# Changing an antibody's loops against a glucoamylase domain

The target was the CBM20 domain of glucoamylase from Aspergillus oryzae.

Target sequence: CQVPTTVSVTFAVKATTVYGESIKIVGSISQLGSWNPSSATALNADSYTTDNPLWTGTINLPAGQSFEYKFIRVQNGAVTWESDPNRKYTVPSTCGVKSAVQSDVWR

Starting antibody Fv, with heavy (HC) and light (LC) chains each numbered sequentially: VH: QVQLVQSGAEVKKPGASVKVSCKASGYDLEVNRHNWVRQAPGQGLEWMGWIFPVLGLTNYAQKVQGRVTMTADTSTSTAYMDLRSLRSDDTAVYYCARISDMVEEHIMGVWGQGTTVTVSS VL: DIVMTQTPLSLSVTPGQPASISCKSSQSPPFFEYYDSLYWYLQKPGQPPQLLIYKVSNRFSGVPDRFSGSGSGTDFTLKISRVEAEDVGIYYCMQQQVRSRTFGQGTKVEIK

Every structure and binding outcome here came from computation, not measurement.

## 1. HC D101H, M102Q and V103Y

HC Asp101 hydrogen-bonded to target Asn44, Thr56, Gly57 and Thr58. HC Met102 lay along target Thr58 to Asn60, while HC Val103 touched Thr41, Gly57 and Ile59 and paired backbones with Thr58.

The modelled interaction got weaker, so the starting design remained the template. His101 merely rested against Thr58, and Gln102 and Tyr103 made no lasting contact. Losing the hydrogen bonds along this target strand probably hurt.

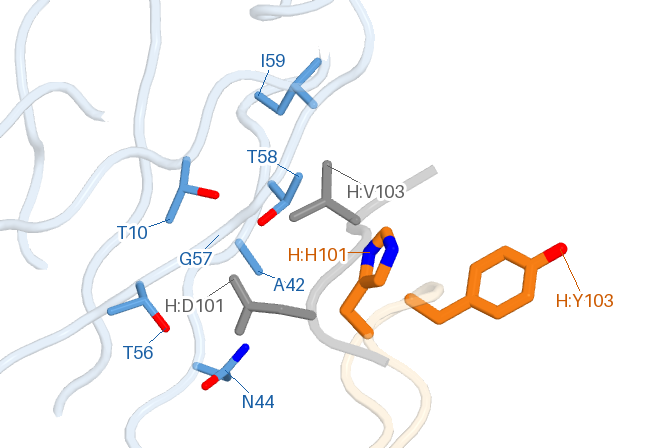
HC D101H and V103Y near target Asn44, Thr56 and Thr58, with old side chains gray, new ones orange and target residues blue. In every panel, a dashed line is a polar contact in that particular model; a bond that most other predictions lack is treated as absent in the text.

## 2. HC F52Y, M102T and E104I

HC Phe52 grazed target Thr10, Ser47 and Thr56, HC Met102 covered Thr58 to Asn60, and HC Glu104 had no regular partner.

Predicted binding hardly moved, and the template stayed. In a shifted pose, Tyr52 met target Thr56 and Thr102 hydrogen-bonded to Asn44, perhaps offsetting bonds lost by HC Arg33 and Asp101.

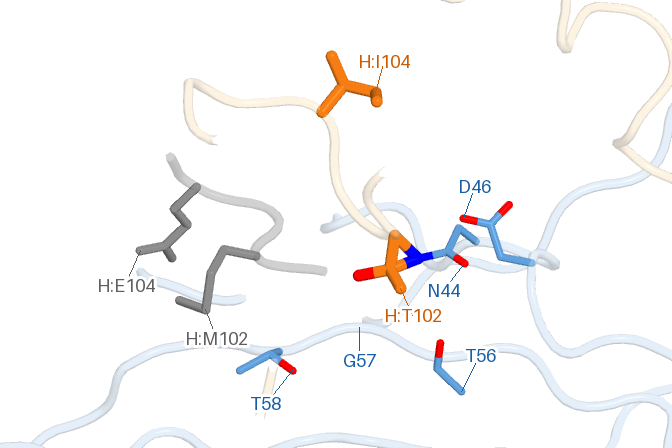
HC M102T and E104I near target Asn44 and Thr58, with the old binder overlaid on the new pose.

## 3. HC V54I and D101Q, LC F32L

HC Val54 touched target Thr10, HC Asp101 bonded to Asn44 and the Thr56 to Thr58 stretch, and LC Phe32 leaned on Tyr48.

This mutant was predicted to bind about as well as the template and was set aside. Ile54 added target Val101, and Leu32 moved to Tyr19 and Gly20. Gln101 preserved the Asn44 bond and backbone pairing with Thr58, suggesting that a charge was not essential there.

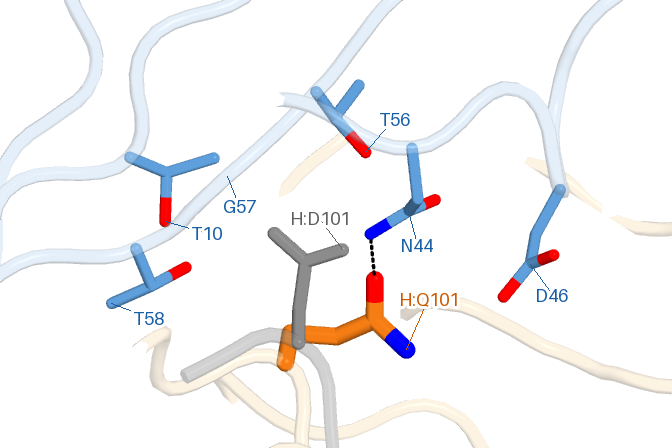
HC D101Q beside target Asn44, Thr56 and Thr58.

## 4. HC E104I, LC P29G and D36T

LC Pro29 skimmed target Tyr19, while HC Glu104 and LC Asp36 made no consistent contact.

The modelled interaction held level, leaving the template in place. The replacements were just as detached, which probably explained the indifference.

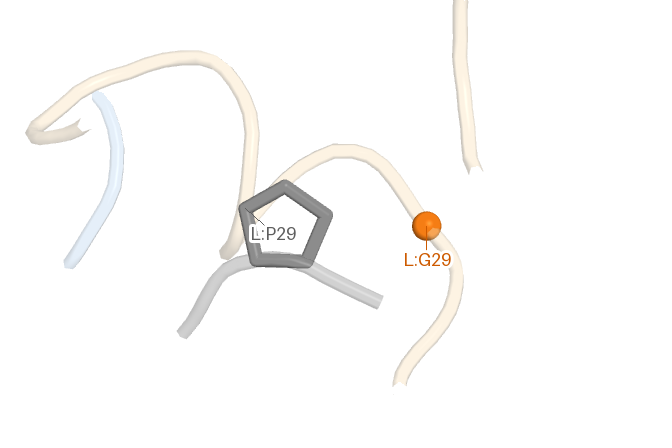
LC P29G, with the old binder overlaid on the new pose and no target residue near enough to draw.

## 5. HC F52D, LC F32W and Q96N

HC Phe52 sat loosely by target Thr10, Ser47 and Thr56, LC Phe32 touched Tyr48, and LC Gln96 hydrogen-bonded to Asp46.

Together, the changes were predicted to diminish binding sharply and were dropped. Trp32 added target Tyr19 and Ala45, and Asn96 kept its bond, but the pose moved. Asp52 found no partner, HC Val31 left target Ser8 and Thr58, and HC Arg33 stopped packing against Asp46. That disruption may have outweighed the tryptophan's gains.

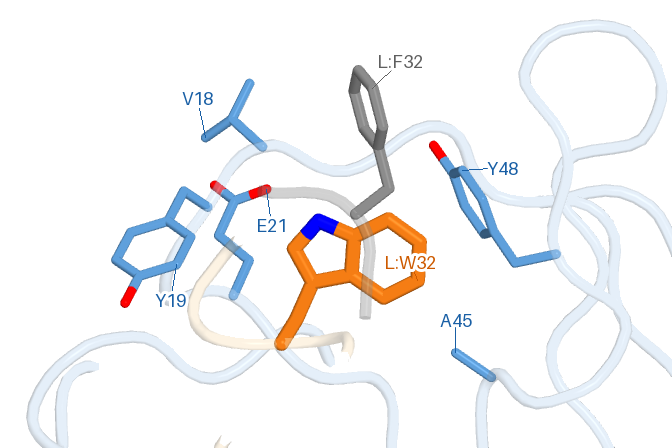
LC F32W near target Tyr19, Ala45 and Tyr48, with the old binder overlaid on the new pose.

## 6. HC R33N and V54L, LC Q96K

HC Arg33 formed a salt bridge with target Asp46 and hydrogen bonds with Ser47 and Thr56. HC Val54 touched Thr10, and LC Gln96 bonded to Asp46.

A weaker modelled interaction ruled this mutant out. Asn33 still bonded to target Ser47 and reached the Asp46 backbone, Lys96 formed a salt bridge with Asp46, and Leu54 added Val101. However, the pose shifted, and HC Val31 and Leu55 lost strand contacts. Short asparagine may have been a poor substitute for arginine's reach and charge.

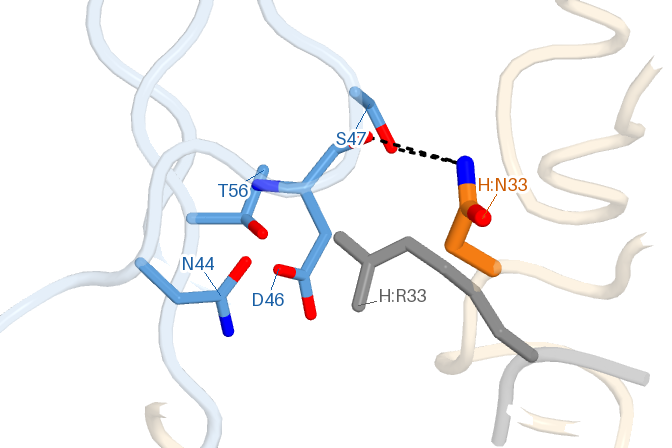
HC R33N beside target Asp46, Ser47 and Thr56.

## 7. HC M102N and H106Y, LC Y34G

HC Met102 rested on target Thr58 to Asn60, HC His106 had no stable contact, and LC Tyr34 touched Ser22.

The modelled interaction got slightly stronger, and this mutant became the template. Asn102 let go and Gly34 only brushed the target, but Tyr106 packed against and hydrogen-bonded to Asn44, while LC Tyr35 gained Ala45. A closer fit to this target loop plausibly repaid the losses.

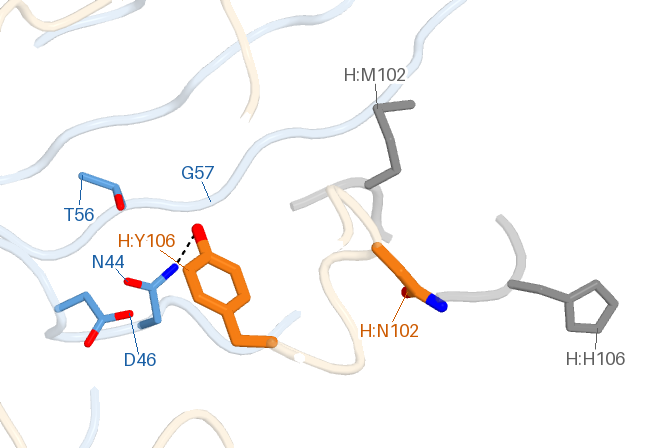
HC H106Y and M102N near target Asn44 and Asp46, with the old binder overlaid on the new pose.

## 8. HC Y106H, LC E33D and Y35G

HC Tyr106 held target Asn44, LC Glu33 formed a salt bridge with Lys24, and LC Tyr35 touched Ala45 and bonded to Asp46.

Predicted binding was essentially unchanged, and so was the template. Asp33 and Gly35 largely disengaged, but His106 touched target Asn44 and hydrogen-bonded to Asp46, possibly compensating. Neither tyrosine appeared indispensable.

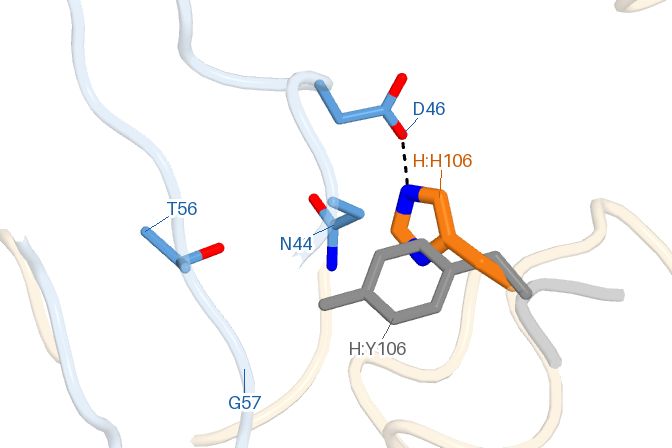
HC Y106H beside target Asn44 and Asp46.

## 9. HC F52Y and L57F, LC R101H

HC Phe52 now rested on target Thr10, HC Leu57 grazed Ser47 and Leu54, and LC Arg101 formed a salt bridge with Asp46.

These changes were predicted to diminish binding and were not kept. Phe57 settled against target Ser47 and Leu54, but Tyr52 made only glancing contact and His101 lost Asp46. The missing charge pair was a likely cost, as were HC Arg33's lost bonds to Asn44 and Thr56.

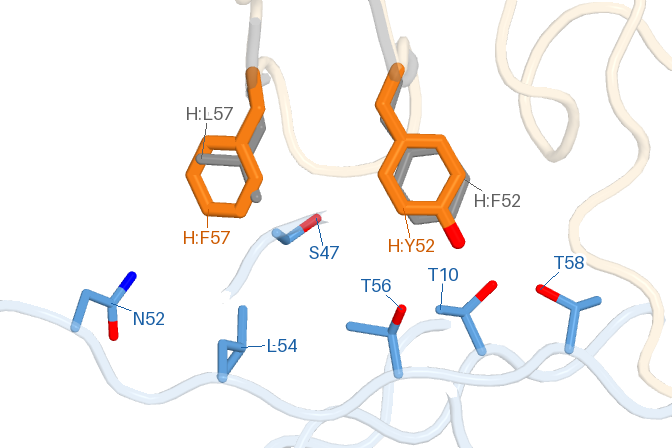
HC F52Y and L57F near target Thr10, Ser47 and Leu54.

## 10. HC R33F and V54T, LC Y35F

HC Arg33 paired with target Asp46 and bonded to Asn44, Ser47 and Thr56. HC Val54 touched Thr10, and LC Tyr35 contacted Ala45 and Asp46.

The modelled interaction became much weaker, and the template stood. Both phenylalanines lay against target Asp46, while Thr54 loosened from Thr10. Surrounding a carboxylate with rings unable to donate hydrogen bonds was probably expensive.

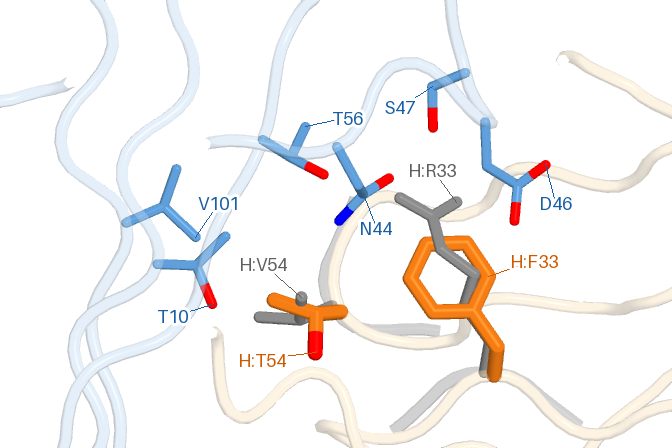
HC R33F and V54T near target Thr10, Asp46 and Ser47.

## 11. LC P30I, Y35H and R101H

LC Pro30 lay against target Tyr19, LC Tyr35 touched Ala45 and bonded to Asp46, and LC Arg101 paired with that same aspartate.

Predicted binding diminished, so the mutant was discarded. Ile30 and His35 lost touch with the target, and His101 offered a hydrogen bond in place of the salt bridge. Poorer partnering of Asp46 again seemed a likely cause.

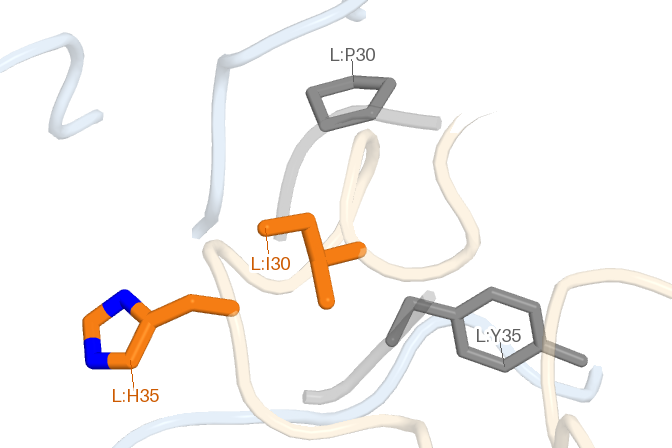
LC Y35H and P30I, with the old binder overlaid on the new pose and no target residue within drawing range.

## 12. HC V54Y, LC Y35V and D36F

HC Val54 touched target Thr10, LC Tyr35 engaged Ala45 and Asp46, and LC Asp36 had no steady partner.

The modelled interaction was far weaker, and the template was retained. The antibody could not be placed reliably, so contacts could not explain the result.

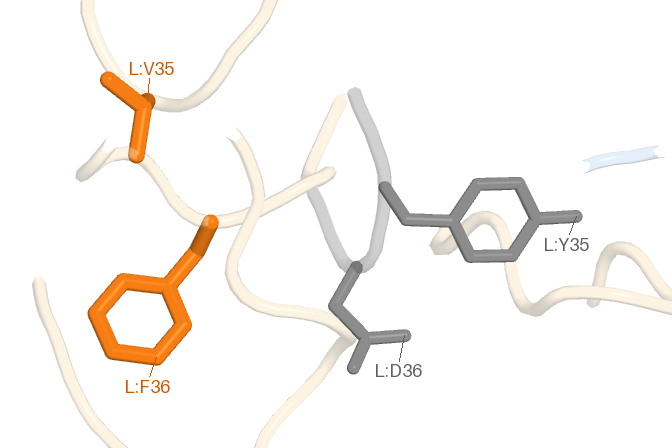
LC Y35V and D36F, with the old binder overlaid on the new pose and no target residue close enough to show.

## 13. HC D101E, LC P30L and Q97N

In this template, HC Asp101 simply rested on target Thr58, LC Pro30 touched Tyr19, and LC Gln97 grazed Asp46.

The combination was predicted to boost binding and became the template. Leu30 stayed against target Tyr19 and added a backbone hydrogen bond to it, while Glu101 and Asn97 made only light contact. HC Leu55 also gained Thr10 and Thr56. Freeing the backbone from proline may have helped, though that change was never tested alone.

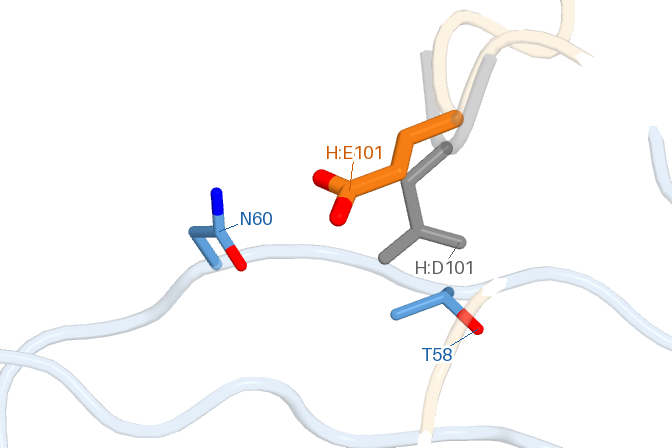
HC D101E near target Thr58 and Asn60.

## 14. HC D28L and P53A, LC Q96K

HC Asp28 and Pro53 had no lasting contacts, and LC Gln96 only brushed target Asp46.

A slight boost in predicted binding carried these changes forward. Leu28 packed against target Lys98, Ala53 remained uninvolved, and Lys96 formed a salt bridge with Asp46 as HC Arg33 lost its own. That exchange may have limited the gain.

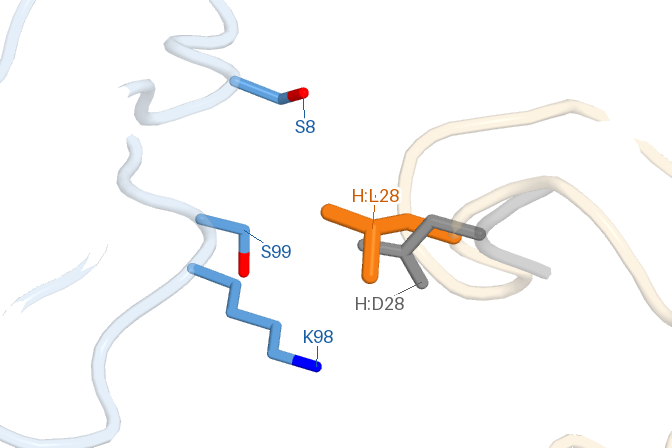
HC D28L near target Ser8, Lys98 and Ser99.

## The resulting design

Mutant 14 was the best overall. It combined the changes from mutants 7, 13 and 14, and its modelled interaction was far stronger than the starting design's, with a confidently predicted interface.

Final sequence: VH: QVQLVQSGAEVKKPGASVKVSCKASGYLLEVNRHNWVRQAPGQGLEWMGWIFAVLGLTNYAQKVQGRVTMTADTSTSTAYMDLRSLRSDDTAVYYCARISENVEEYIMGVWGQGTTVTVSS VL: DIVMTQTPLSLSVTPGQPASISCKSSQSPLFFEGYDSLYWYLQKPGQPPQLLIYKVSNRFSGVPDRFSGSGSGTDFTLKISRVEAEDVGIYYCMQKNVRSRTFGQGTKVEIK

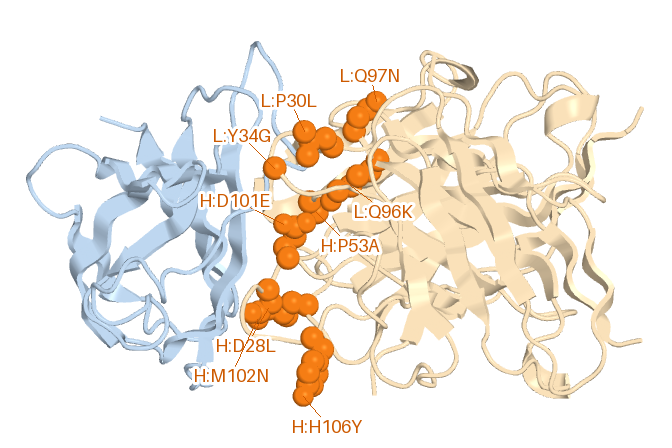
The whole final complex, with the target pale blue, the binder pale orange and side chains that differ from the start as orange spheres.

## What the predictions favored

Changes always came in groups, so preferences at single positions remained inferences. The clearest was for positive, hydrogen-bonding side chains around target Asp46. LC Lys96 and Arg101 supplied the final salt bridges, while HC Arg33 packed alongside and bonded to target Ser47.

Aliphatic side chains suited the target's strands: HC Val31 on Ser8 and Thr58, and HC Val54 and Leu55 around Thr10 and Val101. On the target's loops, HC Leu28 met Lys98, HC Val103 covered Thr41 and Ala42, and polar HC Glu101 bonded to Asn44. Hydrophobic LC Leu30 and Phe32 combined packing with backbone hydrogen bonds around target Tyr19 and Gly20.

HC positions 102 and 104 looked tolerant. The predictions disfavored every mutant that replaced HC Arg33 or LC Arg101, as well as the combinations carrying HC Asp52, Tyr54 or Tyr103. Above all, they favored keeping charged or polar partners on target Asp46, with hydrophobic packing on the surfaces around it.